Student: How does a nanobody grip a surface that mixes acidic side chains, exposed strand backbone and greasy helical residues? That is the problem posed by this site on excinuclease ABC subunit C from Microbacterium.

The target sequence is: MPFTYILRCADGTFYAGSTRDLGRRIEQHEAGMGSAYTRRRLPVELAWSGEFERIDDAFAWEKRIQGWSHAKREAFILGGIDAVRGWSVRTRHSP

The starting nanobody is: QVQLQESGGGLVQAGGSLRLSCAASGNIFSISLMGWYRQAPGKEREFVAAIWGDGTAKYADSVKGRFTISRDNAKNTVYLQMNSLKPEDTAVYYCASGGQFYWGQGTQVTVSS

Predicted structure:
Amino acid sequence: MPFTYILRCADGTFYAGSTRDLGRRIEQHEAGMGSAYTRRRLPVELAWSGEFERIDDAFAWEKRIQGWSHAKREAFILGGIDAVRGWSVRTRHSP
Amino acid sequence: QVQLQESGGGLVQAGGSLRLSCAASGNIFSISLMGWYRQAPGKEREFVAAIWGDGTAKYADSVKGRFTISRDNAKNTVYLQMNSLKPEDTAVYYCASGGQFYWGQGTQVTVSS
């Protein structure tokens, strides 16, 4: 079952990915075998995940999340899609 | 699979305090973000507070300064200390674990004026 997921890294940044096996992929990241980005920022923790029927949809969501600011990713993790609807209009005036 | 069990809800007078607990059990080996959400009748569920595995906490603006989230990692338990309760805090409070795979059944908090 395909997933999109977000990890919170040790430096407080977020890493987005997609996978067919979430449990195994998280274990890979925790072992320093997931990606260069997360290996340098261990430990990591699962912040959010979403299940999809198709890997293409999970990958599309990964790319969408990767385009977001740190603040938008956090808002999404805590409040879901509704928390980020209209985000750019509400936050353009913040540095 | 993971099971979340809330407790500590009830009826309290405005200005009073309650402490909610959420115990996580089962297969929780990668879940570290824990949070509280609430849903009042006729309203959508809203974020209240969350705590990361390292103890970093986040709060909704409506509860800052009144609610405190904390965790005991040895017990896989998260707490929500609710002070200075107001009638608008009346809701069913849900515990959720990181990854949003798992939700508790909810605990009712009713704040009378």
């Amino acid at each position: 079952m395909p997933f999109t997921y977000i990890l919170r890294c040790a430096d407080g940044t977020f890493y987005a990915g997609s996978t067919r096996d979430l449990g195994r992929r998280i274990e890979q990241h925790e072992a320093g075998m997931g990606s260069a980005y997360t290996r340098r920022r261990l430990p990591v923790e699962l912040a959010w995940s979403g299940e999809f029927e198709r890997i293409d949809d999970a990958f599309a969501w990964e790319k969408r999340i990767q385009g977001w600011s740190h603040a938008k990713r956090e808002a999404f993790i805590l409040g879901g899609i509704d928390a980020v609807r209209g985000w750019s209009v509400r936050t353009r005036h913040s540095p | 699979q993971v099971q979340l069990q809330e407790s500590g809800g009830g009826l309290v007078q405005a200005g009073g305090s309650l402490r909610l607990s959420c115990a996580a059990s089962g297969n929780i080996f990668s879940i570290s973000l824990m949070g509280w959400y609430r849903q009042a009748p006729g309203k959508e569920r809203e974020f209240v507070a969350a705590i990361w595995g390292d103890g970093t906490a986040k709060y909704a603006d409506s509860v800052k300064g009144r609610f405190t989230i904390s965790r005991d990692n040895a017990k896989n338990t998260v707490y929500l200390q609710m002070n200075s309760l107001k009638p608008e805090d009346t809701a069913v409070y849900y515990c959720a674990s990181g990854g949003q795979f798992y939700w508790g059944q909810g605990t009712q908090v009713t704040v009378s004026s």

Tutor: Initially, binder Trp52 lies against target Arg8, Phe14, Glu45, Ala47 and Ile77, while framework Tyr37 and Phe47 cover target Leu78. Binder Asp54 and Lys58 form salt bridges with target Arg8 and Glu74, respectively. Numbering is sequential along each chain, not an antibody scheme. All structures and binding effects here are computed predictions, not laboratory measurements.

Student: Call the best design so far the template. What does G53S+F101R, in CDR2 and CDR3, do?

Tutor: It ranks higher and becomes the template. Ser53 keeps glycine's backbone hydrogen bond to target Glu45 and adds one from its hydroxyl. Where Phe101 only grazed target Ser49, Arg101 rests on target Phe3 and pairs with Glu51. Both replacements plausibly suit their acidic neighbors, but neither is tested alone.

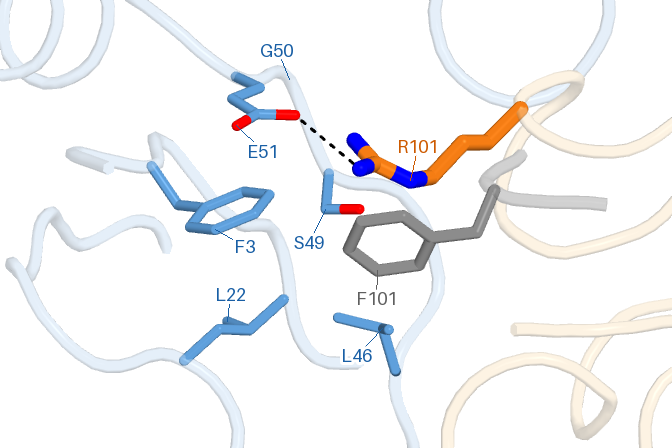
F101R near target Phe3, Ser49 and Glu51, with the old side chain gray, the new one orange and target residues blue. Here and below, any dashes link polar atoms that lie close in one sampled model; some don't hold up in repeat predictions, and the text doesn't count them.

Student: And S53D+R101Y, at the same positions?

Tutor: That mutant ranks far lower. It has no reliable pose, so any explanation is inference: aspartate may repel target Glu45, and tyrosine cannot form a salt bridge with target Glu51.

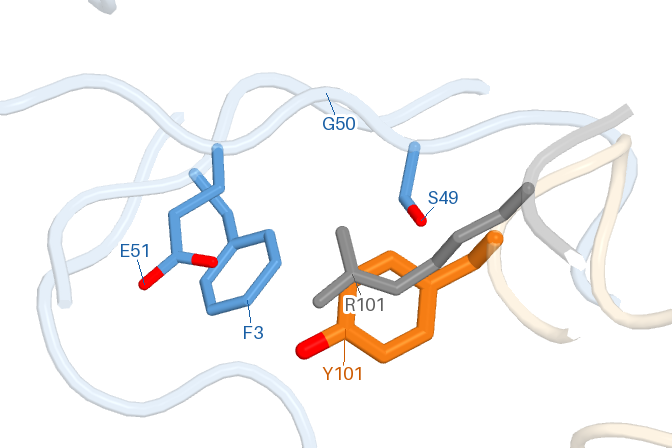
R101Y beside target Phe3, Ser49 and Glu51.

Student: What about S32T+G99K, in CDR1 and CDR3?

Tutor: It is predicted to impair binding greatly, and its placement is uncertain. In the template, binder Ser32 touches target Glu45, and Gly99 hydrogen-bonds to target Ala47, backbone to backbone. A side chain at 99 may hinder that close approach.

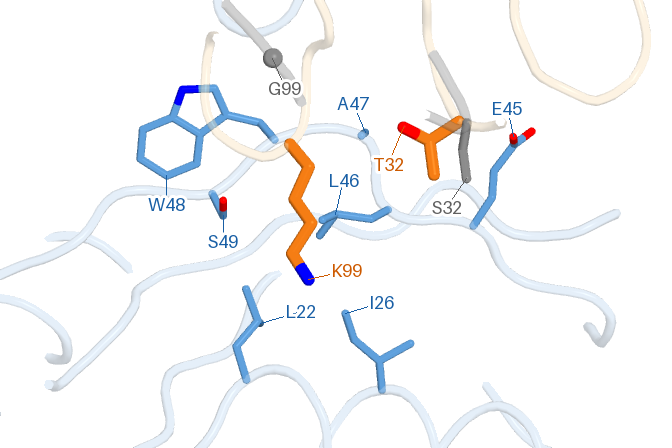
S32T+G99K laid onto the template's pose, near target Glu45, Leu46 and Ala47.

Student: How does S53K+D54A+Q100S fare, across CDR2 and CDR3?

Tutor: It is a much poorer predicted binder. Lys53 retains only the backbone bond to target Glu45, Ala54 gives up the salt bridge to target Arg8, and the shorter Ser100 loses glutamine's hydrogen bonds to the backbone of target Ile77 and Leu78. These losses cannot be weighed separately.

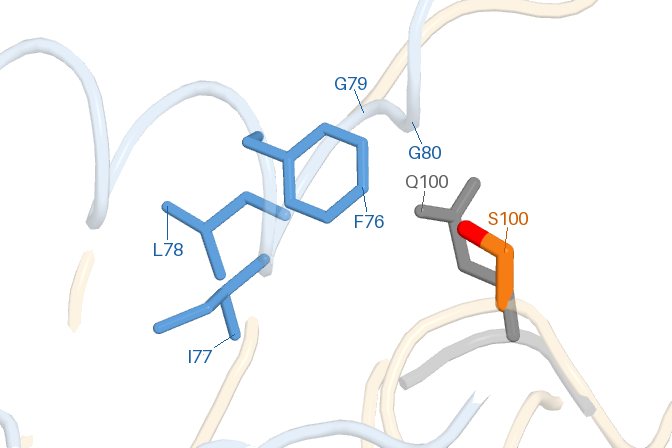
Q100S near target Ile77, Leu78 and Gly79.

Student: Suppose CDR1 and CDR2 carry L33I+D54Y+K58R.

Tutor: The mutant ranks lower. Ile33 sits more closely against target Ala47, and Arg58 preserves the pairing with target Glu74. Tyr54, however, trades the salt bridge to target Arg8 for contact with Pro43 and Glu45, which may be the main cost.

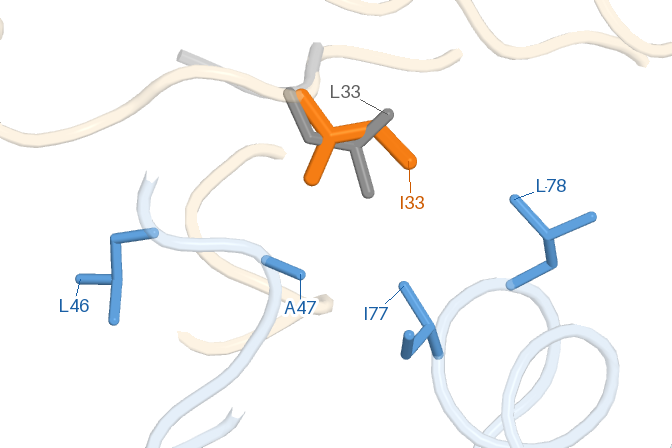
L33I among target Leu46, Ala47, Ile77 and Leu78.

Student: And F29V+S32W+D54Y, in the same loops?

Tutor: This is computed to be strongly unfavorable. Trp32 reaches target Glu45 and Leu46, but the small Val29 gives up most of phenylalanine's contact with target Ile26 and Glu30. Target Arg8 also loses its bonds to binder Asp54 and Thr56.

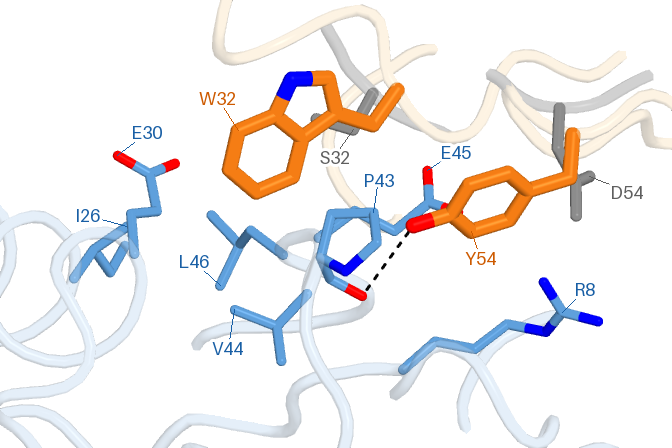
S32W+D54Y near target Arg8, Pro43, Glu45 and Leu46.

Student: What happens with F29Q+S32D+G98K, in CDR1 and CDR3?

Tutor: It ranks far lower, and the nanobody shifts. Gln29 finds no lasting partner, Asp32 loosens from target Glu45, perhaps through repulsion, and Lys98 only brushes the target, as glycine did. Binder Trp52 also leaves target Ile77.

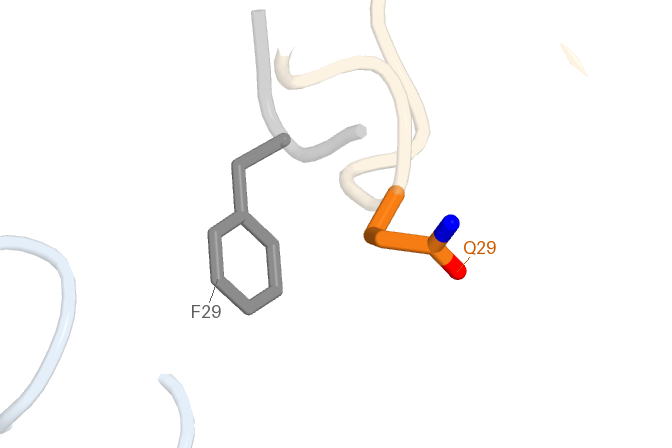
F29Q with the old binder laid onto the new pose and no target residue close enough to draw.

Student: What of F29W+A50Y, enlarging residues in CDR1 and CDR2?

Tutor: Predicted binding is much poorer, with no dependable arrangement of the complex. Binder Ala50 sits at the fringe of target Leu78, and Phe29 already meets target Ile26 and Glu30, so larger rings might crowd either spot.

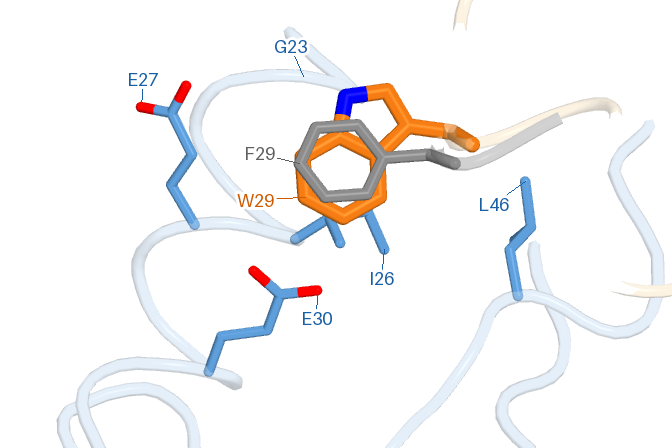
F29W beside target Gly23, Ile26 and Glu30.

Student: And replacing the CDR3 glycines, with G98S+G99D?

Tutor: That is computed to be unfavorable. Ser98 makes only glancing contact. Asp99 meets target Trp48 and hydrogen-bonds to Ser49, but the backbone bond to target Ala47 disappears, as does that from binder Ser53 to target Glu45. The new contacts apparently do not compensate.

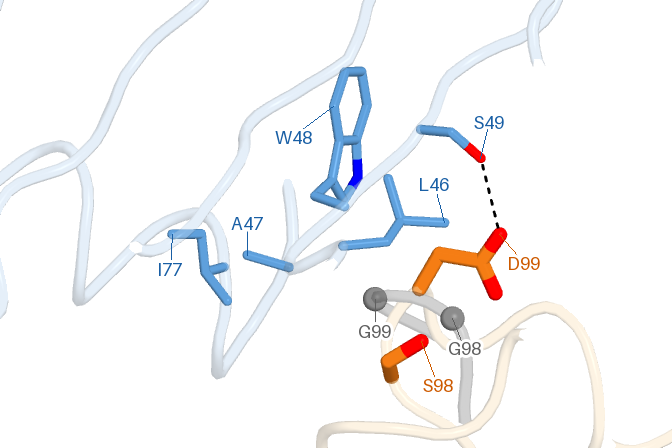
G98S+G99D along target Ala47, Trp48 and Ser49.

Student: How about A50W+W52R+G99E, in CDR2 and CDR3?

Tutor: It ranks far below the template and cannot be placed with confidence. Losing the broad aromatic face of binder Trp52 while adding bulk at two small positions could spoil the fit.

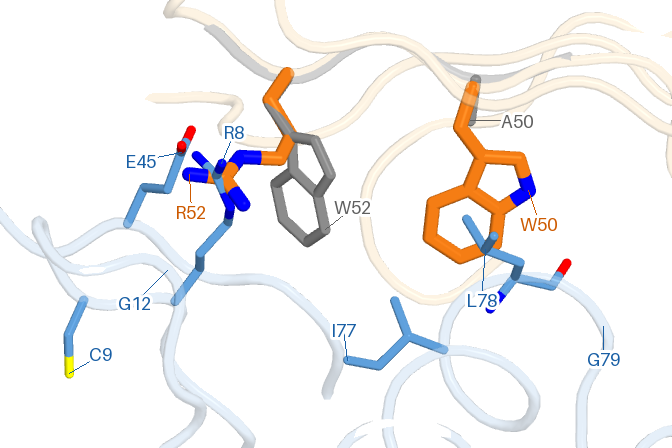
A50W+W52R laid onto the template's pose, near target Arg8, Glu45, Ile77 and Leu78.

Student: What does S30N+S32D+A50G do in CDR1 and CDR2?

Tutor: It is predicted to impair binding severely, which the contacts do little to explain. Binder position 30 stays unengaged, and Gly50 loses only a faint touch on target Leu78. Asp32 remains against target Glu45, so charge repulsion is one possibility.

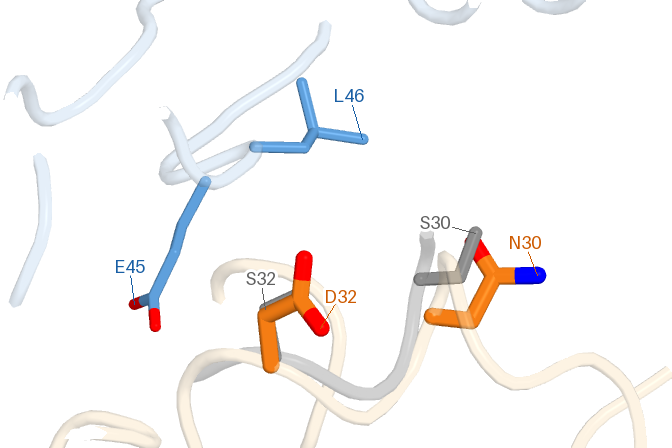
S30N+S32D with target Glu45 and Leu46.

Student: And A50G+S53E+K58N, all in CDR2?

Tutor: This mutant is a far poorer predicted binder, without a trustworthy pose. Judging from the template, Glu53 would face the like charge of target Glu45, and neutral Asn58 could not keep lysine's salt bridge to target Glu74.

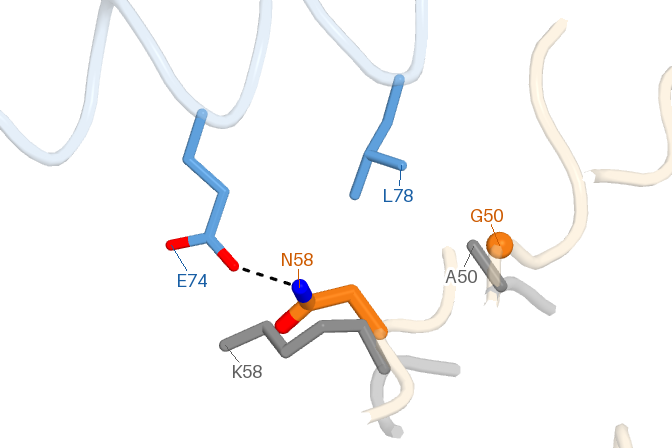
A50G+K58N near target Glu74 and Leu78.

Student: What about S32D+S53D, in CDR1 and CDR2?

Tutor: It ranks much lower, and no clear binding geometry emerges. Both serines contact target Glu45 in the template, so the replacements would probably cluster negative charges together.

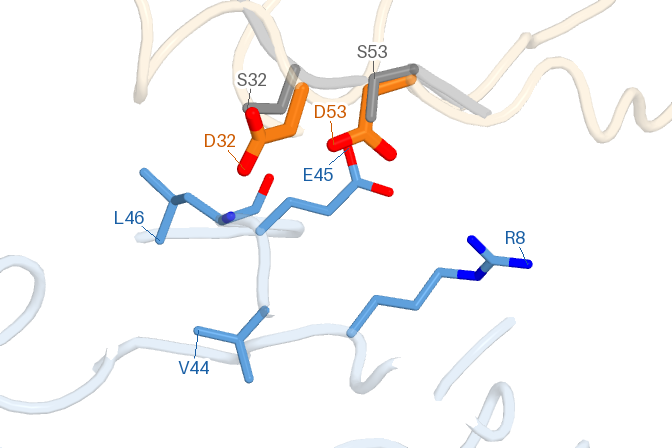
S32D+S53D laid onto the template's pose, near target Arg8, Glu45 and Leu46.

Student: How does S32T+G99T+R101S compare, in CDR1 and CDR3?

Tutor: It is computed to be unfavorable. Thr32 gains a hydrogen bond to the backbone of target Leu46, and Thr99 leans on that leucine instead of bonding to target Ala47. Ser101 appears too short to keep arginine's contacts with target Phe3 and Glu51.

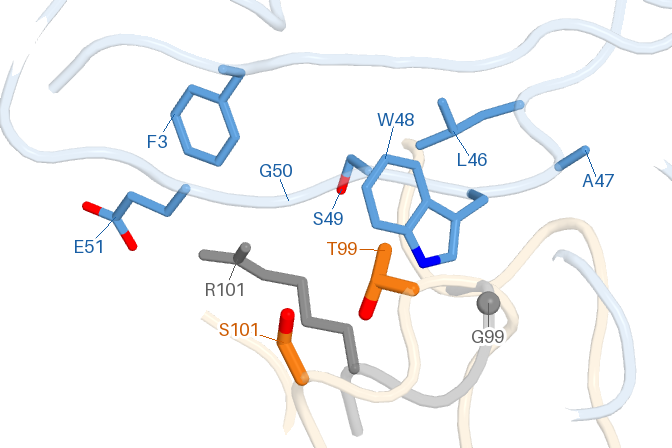
G99T+R101S near target Phe3, Leu46, Ala47 and Glu51.

Student: And S30N+G99F+R101G, in those same loops?

Tutor: It ranks far lower, and the pose moves. Phe99 spreads over target Leu46, Ala47 and Trp48 but lacks glycine's backbone bond, Gly101 leaves target Phe3 and Glu51, and Asn30 hardly engages. Binder Tyr37 also loses its hydrogen bond to target Leu78. Extra hydrophobic contact seems insufficient to offset this.

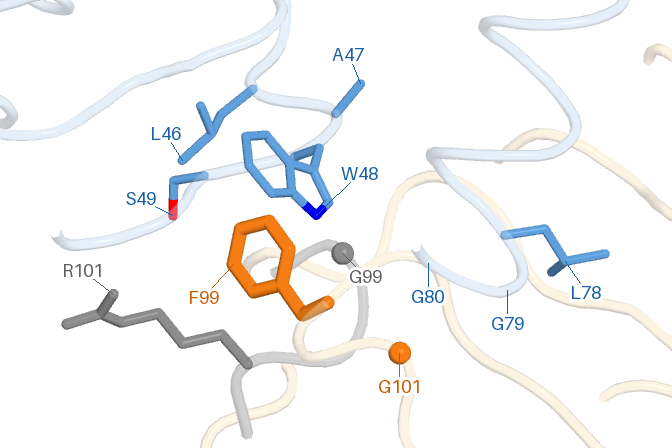
G99F+R101G with target Leu46, Ala47, Trp48 and Leu78.

Student: What about W52Y+G98Y+Q100R, in CDR2 and CDR3?

Tutor: It is predicted to improve binding and becomes the template. Tyr52 keeps tryptophan's contacts with target Arg8, Phe14 and Glu45, gives up Ala47 and Ile77, and adds a hydrogen bond to target Glu74. Tyr98 lies against target Leu46, whereas glycine made little contact. Arg100 loses glutamine's hydrogen bonds, so those seem dispensable here. Binder Leu33 also gains a backbone hydrogen bond to target Glu45 and settles on Ala47. The tyrosines plausibly help, but no replacement can be credited alone.

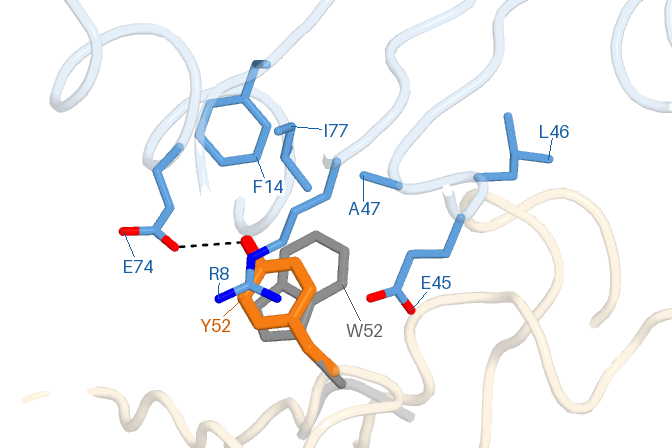
W52Y among target Arg8, Phe14, Glu45 and Glu74.

Student: Which design is best overall?

Tutor: The one carrying W52Y+G53S+G98Y+Q100R+F101R. It ranks far higher than the start, and its interface is predicted with moderate confidence.

Its sequence is: QVQLQESGGGLVQAGGSLRLSCAASGNIFSISLMGWYRQAPGKEREFVAAIYSDGTAKYADSVKGRFTISRDNAKNTVYLQMNSLKPEDTAVYYCASYGRRYWGQGTQVTVSS

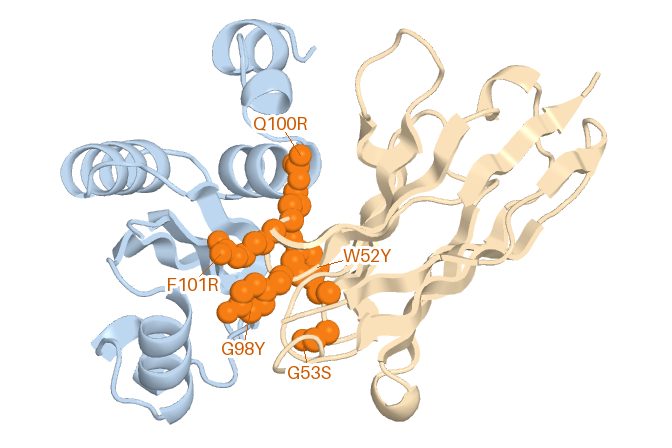
The whole final complex, with the target pale blue, the binder pale orange and side chains that differ from the start as orange spheres.

Student: So what does this target want from a binder?

Tutor: The predictions favor an aromatic residue at binder position 52 against target Arg8 and Phe14, and a small hydrogen-bond donor at 53 for target Glu45. Around them, they favor an acid at 54 for target Arg8, a base at 58 for target Glu74, and framework Tyr37 and Phe47 beside target Leu78. Binder Leu33 bonds through its backbone to target Glu45 and Leu46, with binder Tyr98 covering that leucine. Arginine is favored at 101, where it meets target Phe3, although its salt bridge to Glu51 is not evident in the final design.

The predictions disfavor acids at binder positions 32 and 53 near target Glu45, removing the charges at 54 or 58, and replacing binder Phe29, Ala50 or Gly99. Because every mutant combines replacements, each of these preferences remains an inference.